# Designing an antibody against a tryptophan loop and its acidic neighbors

A tryptophan stands out at this site. It sits in a loop of a gamma-glutamylcyclotransferase family protein from Aestuariivivens sediminis, offering a broad aromatic surface with a tyrosine beside it and acidic residues nearby. The binder is an antibody Fv, with a heavy chain (HC) and a light chain (LC). Structures and binding effects here are computed, not measured, and whether any design really binds is unknown.

Target sequence: MHSTNYLFVYGTLLSDVNNAMSKFLETHSEYVGKGYFPGKLYMVDWYPGAIAIKQGKNKVFGRIYRMSNAQKVLEVLDGYEGIDEGLYKRHIMEVFLESKTVYNCWVYLYNQPITDLEQIQSGDFLNP

Starting design: VH: QVQLVQSGAEVKKPGSSVKVSCKASGYTSRRDIIHWVRQAPGQGLEWMGVIFTHGGIADYNQRFKGRVTITADESTSTAYMELSSLRSEDTAVYYCARGNRRTRRNDYWGQGTLVTVSS VL: DIVMTQTPLSLSVTPGQPASISCRSSRSFNSLIMIRGLHWYLQKPGQSPQLLIYKASKRLIGVPDRFSGSGSGTDFTLKISRVEAEDVGVYYCSQMLPDPATFGQGTKLEIK

Residues are numbered sequentially along each chain, not by an antibody scheme. The tryptophan is target W46. In the starting model, HC R101 reached W46, Y47, Y80 and E81, while HC F52 and I57 covered an apolar patch around A20 and M21. LC loops lay along D45, F125 and P128. Each round tested edits on the parent, the best design so far.

## T to K at HC position 103

The first round changed T to K at position 103, in CDR-H3, and was predicted to be neutral, so the parent stayed. T103 had no steady target contact, and K103 only grazed target D45 and W46. Lysine's positive charge could suit D45, but no salt bridge appeared in the model.

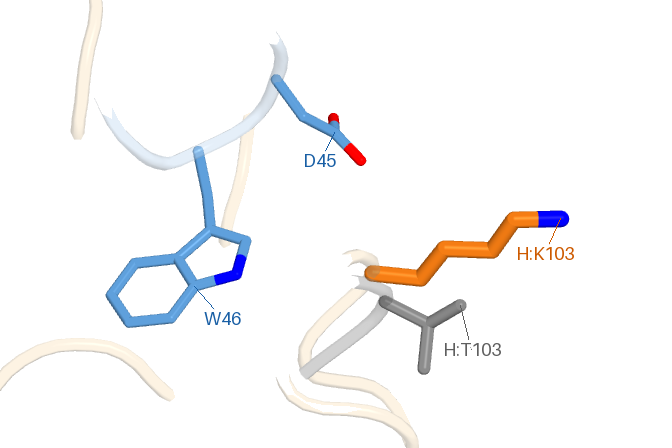
The edit T to K at HC position 103, with the old side chain in gray, the new one in orange and target D45 and W46 in blue. Here and below, any dashes link polar atoms that lie close in one sampled model; the text follows the consensus of the predictions, so the two can differ.

## S to R at HC position 29

This edit, in CDR-H1, ranked level with the parent and was not kept. Both S29 and R29 made only light contact with target E85. The opposite charges of arginine and glutamate probably counted for little without a firm pairing. Elsewhere, LC L32 gained a contact with I120.

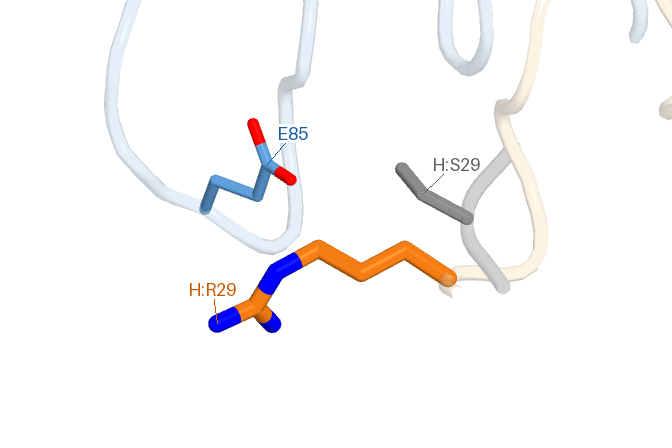
The edit S to R at HC position 29, near target E85.

## L to V at LC position 97

In CDR-L3, trading L for V at position 97 left predicted affinity about where it was, and the parent was unchanged. Both side chains packed against target W46. Valine is smaller but still apolar, which may be why the swap was tolerated.

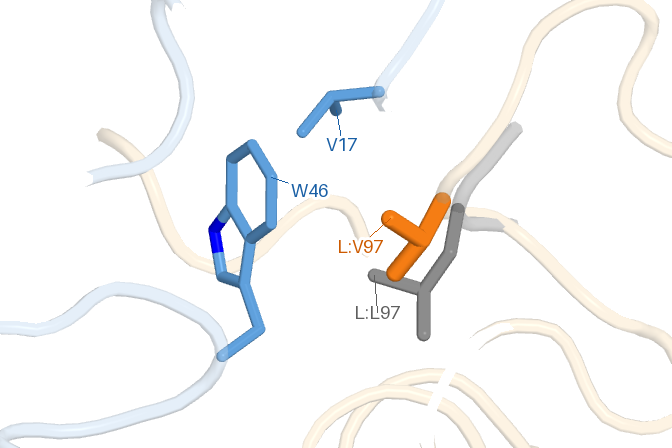
The edit L to V at LC position 97, with target V17 and W46.

## F to S at HC position 52

Changing F to S at position 52, in CDR-H2, ranked far worse, and the parent stayed. F52 had packed against target A20, M21 and Y80, whereas S52 had no confidently modelled contact. A small, polar serine likely cannot replace the apolar surface that phenylalanine supplied.

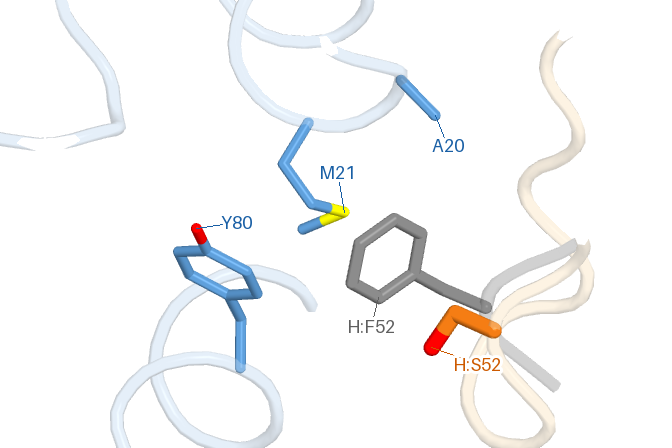
The edit F to S at HC position 52, with target A20, M21 and Y80.

## R to N at HC position 104

This CDR-H3 edit ranked better than its parent and became the new parent. Both R104 and N104 packed against target W46, so the direct contact does not explain the gain. Removing one positive charge from an arginine-rich loop may have helped. In the new model, LC F29 also touched L126 and LC L97 touched V17.

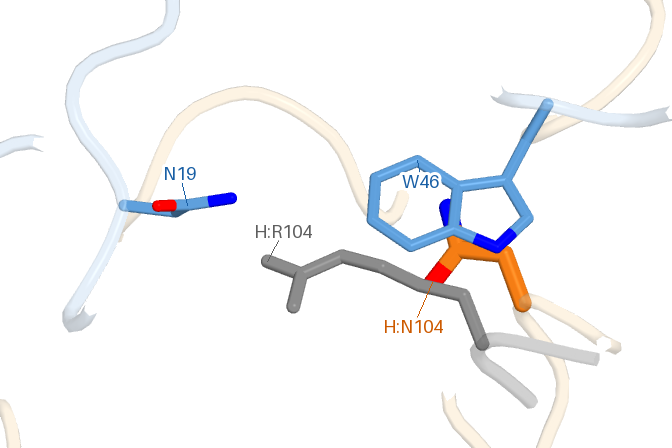
The edit R to N at HC position 104, with target N19 and W46.

## I to Y at HC position 57

With Y in place of I at position 57, in CDR-H2, the design was less likely to bind, by the model, and the edit was dropped. I57 had packed against target A20, M21, F24 and V76; Y57 kept only M21 and F24. Tyrosine is bulkier and carries a polar hydroxyl, which may suit this largely apolar patch less well.

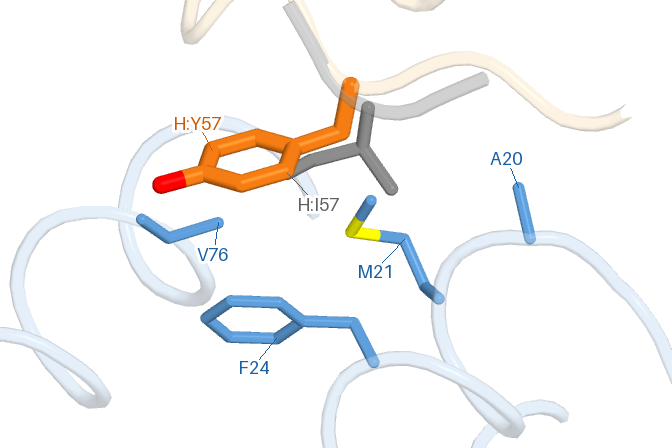
The edit I to Y at HC position 57, with target A20, M21, F24 and V76.

## N to T at HC position 104

Returning to position 104, this round put T where the parent had N, and the two ranked about equally. The parent kept N104. T104 still packed against target W46, and both side chains are small and uncharged. Some packing was lost elsewhere: HC R31 with E85, F52 with A20 and R102 with L87.

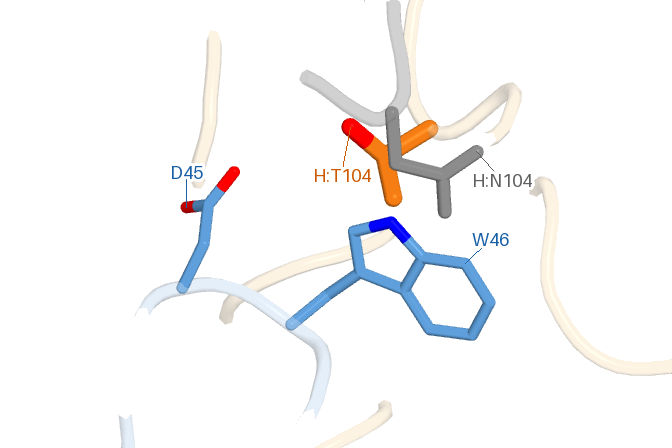
The edit N to T at HC position 104, with target D45 and W46.

## F to Y at HC position 52, D to T at HC position 59 and L to A at LC position 32

Together, these three edits ranked worse, and none was carried forward. Y52 kept F52's contacts with target A20, M21 and Y80. T59 still packed against A20, but replaced D59's salt bridge to K23 with a hydrogen bond. A32 lost L32's packing on P128 and merely grazed M43. The weaker polar link and smaller apolar side chain are both plausible causes, but the round cannot separate them.

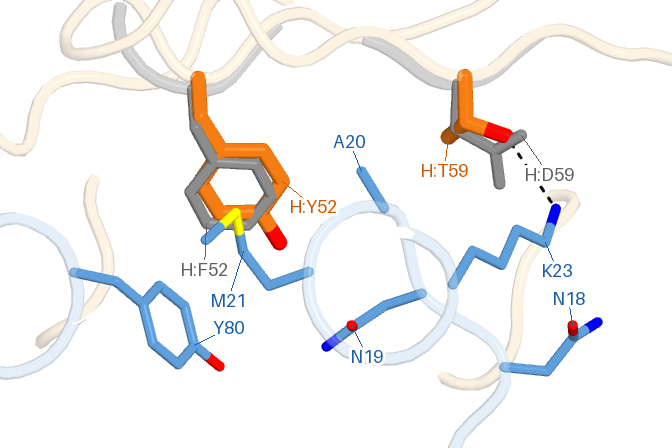
The edits F to Y at HC position 52 and D to T at HC position 59, with target residues including A20, M21, K23 and Y80.

## R to L at LC position 36

In CDR-L1, L for R at position 36 increased predicted affinity, and the edit joined the parent. R36 had packed against target M43, D45 and W46, and its side chain had hydrogen-bonded to the backbone of D45. L36 packed against W46 and F125 instead, where an apolar side chain plausibly fits better. HC R105 now formed a salt bridge with D45, while LC F29 lost L126 and LC N30 lost its hydrogen bond to F125's backbone.

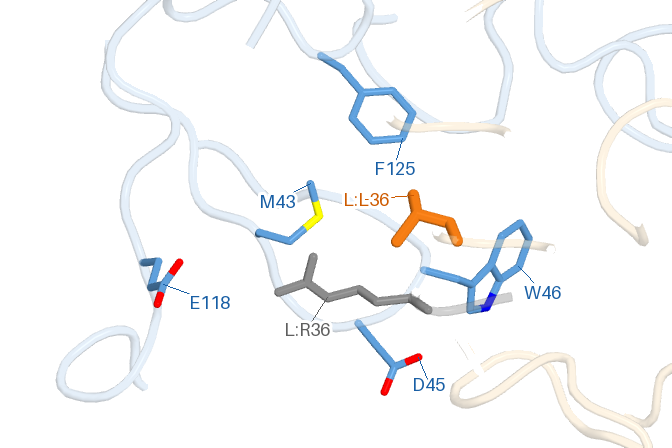
The edit R to L at LC position 36, with target residues including D45, W46 and F125.

## R to H at HC position 101

This CDR-H3 edit was predicted to be deleterious, so R101 remained. R101 had packed against target Y47 and Y80, formed a salt bridge with E81, and hydrogen-bonded through its side chain to Y80's backbone. H101 kept its own backbone's hydrogen bond to W46 and the packing on Y80, but lost the rest. Histidine is shorter and less reliably charged, a likely handicap opposite E81. The salt bridge between HC R105 and D45 also disappeared.

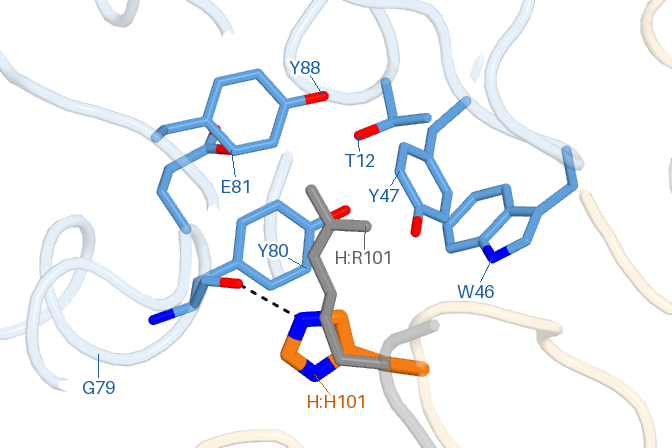
The edit R to H at HC position 101, with target residues including W46, Y47, Y80 and E81.

## R to Y at HC position 105

Replacing R with Y at position 105, also in CDR-H3, ranked lower than the parent, which was retained. R105 had formed a salt bridge with target D45; Y105 had no steady target contact. Tyrosine has no positive charge to offer the aspartate, which probably accounts for the drop.

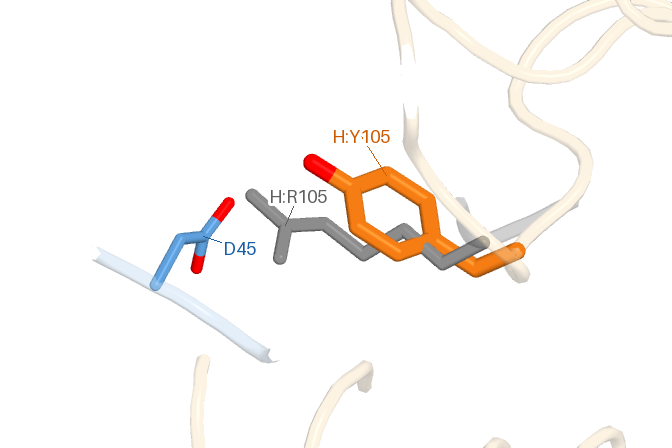
The edit R to Y at HC position 105, with target D45.

## P to T at LC position 98

In CDR-L3, P to T at position 98 decreased predicted affinity, and P98 stayed. P98 had only brushed target V17 and N18, while T98's side chain gained a hydrogen bond to V17's backbone. That gain does not explain the result. LC L36 lost its packing on F125, but whether this was the cause is unclear.

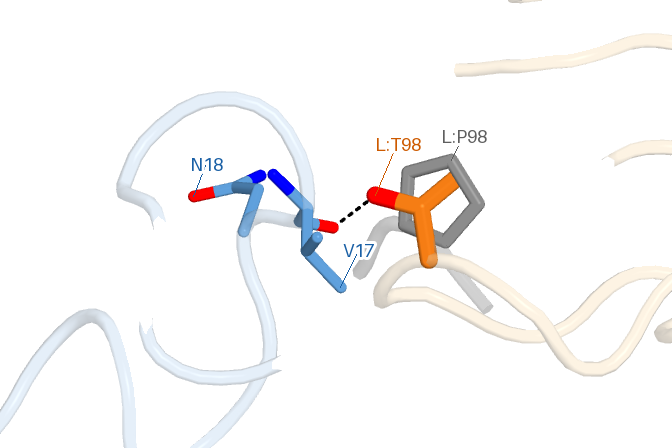
The edit P to T at LC position 98, with target V17 and N18.

## R to K at position 101, N to L at position 104 and R to Y at position 105, all HC

This set ranked far worse, and the parent was unchanged. K101 kept most of R101's contacts, including the salt bridge with target E81, but not the side-chain hydrogen bond to Y80's backbone. L104 still packed against W46. Y105 again lost the salt bridge with D45. That last edit had ranked worse alone, but the shares of the other two are unknown.

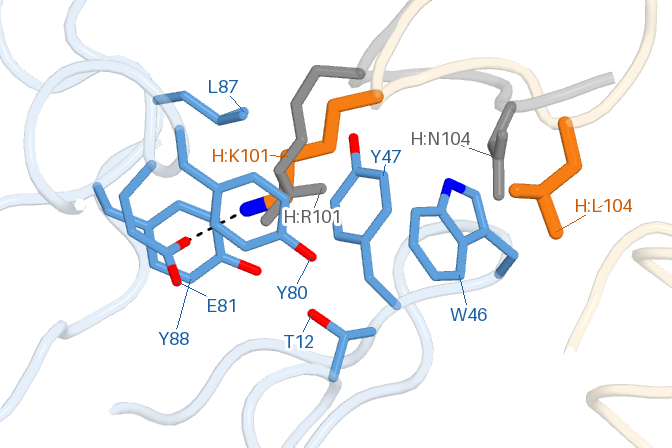
The edits R to K at HC position 101 and N to L at HC position 104, with target residues including W46, Y47, Y80 and E81.

## R to M at HC position 101, L to I at LC position 32 and I to Y at LC position 33

These edits, too, came out far less likely to bind, by the model, and were set aside. M101 retained only the packing on target Y80. I32 kept L32's contacts with M43, F125 and P128, while Y33 added V17 and a side-chain hydrogen bond to D16's backbone. Methionine's lack of charge opposite E81 is a likely contributor, though the edits were not tested apart. HC R31 also lost its salt bridge with D84.

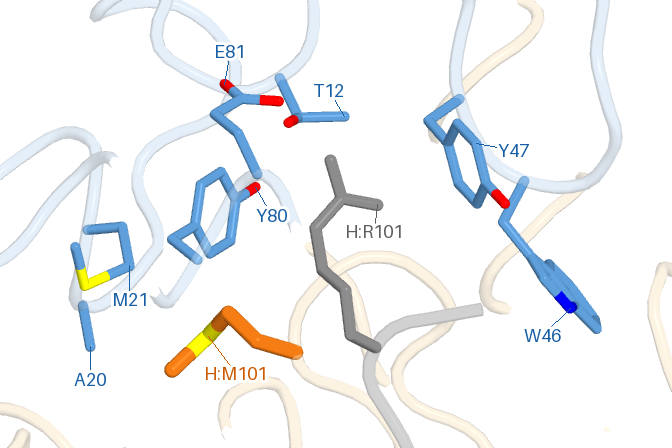
The edit R to M at HC position 101, with target residues including W46, Y47, Y80 and E81.

## G to F at position 55, A to T at position 58 and T to K at position 103, all HC

As a set, these edits ranked better and became the new parent. G55, in CDR-H2, had no steady target contact; F55 packed against E75 and V76. T58 brushed A20 much as A58 had, and K103 again only grazed D45 and W46. The new aromatic surface at position 55 is the likeliest source of the gain, but no round isolated it.

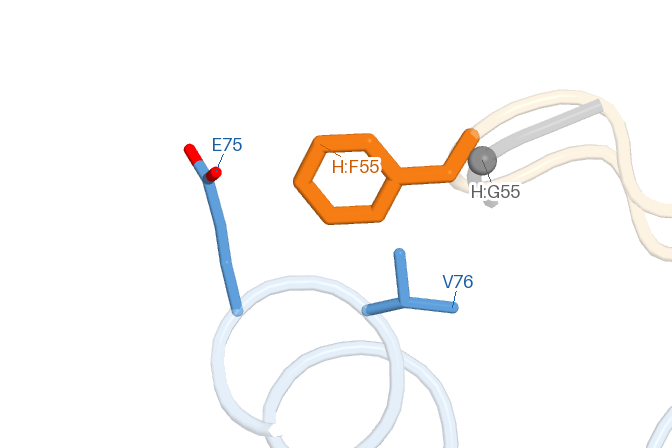
The edit G to F at HC position 55, with target E75 and V76.

## D to Y at position 32, H to R at position 54 and R to H at position 101, all HC

This combination ranked far below the parent, which kept all three original residues. Neither D32 nor Y32 made steady target contact. R54 lost H54's packing on target G79, and H101 lost Y47 and the salt bridge with E81. Histidine at position 101 had already ranked worse alone, so it probably contributed here, but the split is unknown.

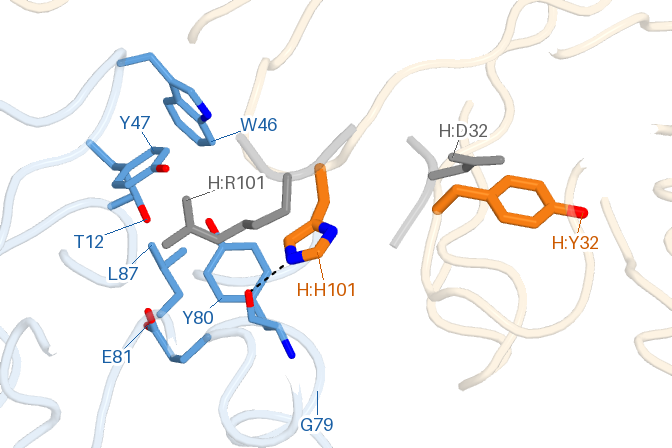
The edits R to H at HC position 101 and D to Y at HC position 32, with target residues including W46, Y47, Y80 and E81.

## The best design

The best design was the parent from the G55F set. It carried N104, F55, T58 and K103 in HC and L36 in LC, and ranked far better than the start.

Final design: VH: QVQLVQSGAEVKKPGSSVKVSCKASGYTSRRDIIHWVRQAPGQGLEWMGVIFTHFGITDYNQRFKGRVTITADESTSTAYMELSSLRSEDTAVYYCARGNRRKNRNDYWGQGTLVTVSS VL: DIVMTQTPLSLSVTPGQPASISCRSSRSFNSLIMILGLHWYLQKPGQSPQLLIYKASKRLIGVPDRFSGSGSGTDFTLKISRVEAEDVGVYYCSQMLPDPATFGQGTKLEIK

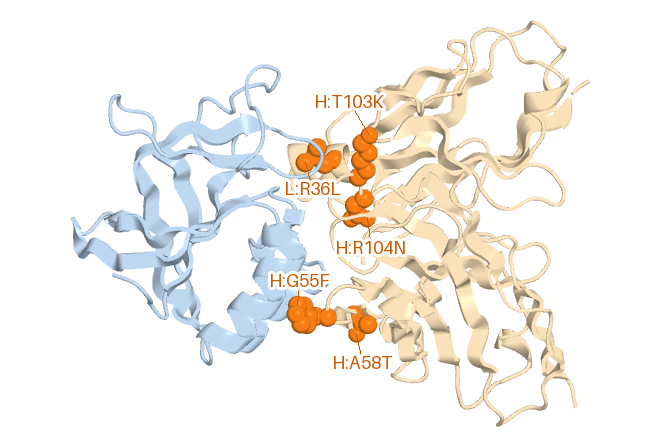
The whole final complex, with the target in pale blue, the binder in pale orange and the side chains that differ from the start as orange spheres.

## What this target wants from a binder

The predictions favor a charged and aromatic grip around W46, flanked by apolar packing. HC position 101 calls for arginine, which reaches Y47, Y80 and E81: histidine ranked worse alone, and lysine and methionine appeared only in sets that ranked far worse. HC position 105 also favors arginine, to pair with D45.

On the helical patch, HC position 52 needs a large aromatic side chain. Phenylalanine is the safe choice, since tyrosine was tried only in a mixed set. Isoleucine suits position 57 better than tyrosine, and phenylalanine at position 55 looks promising, though unproven alone. Aspartate at position 59 is a sensible partner for K23, but its value was never isolated.

Against W46, LC position 36 favors leucine over arginine, and position 97 accepts leucine or valine. HC position 104 does better with asparagine than arginine, and threonine is comparable. Proline is preferred at LC position 98, for reasons the contacts leave open.

The main things to avoid are a small polar residue at HC position 52 and the loss of positive charge at HC positions 101 and 105. A new hydrogen bond is no guarantee of a better rank, as LC position 98 showed.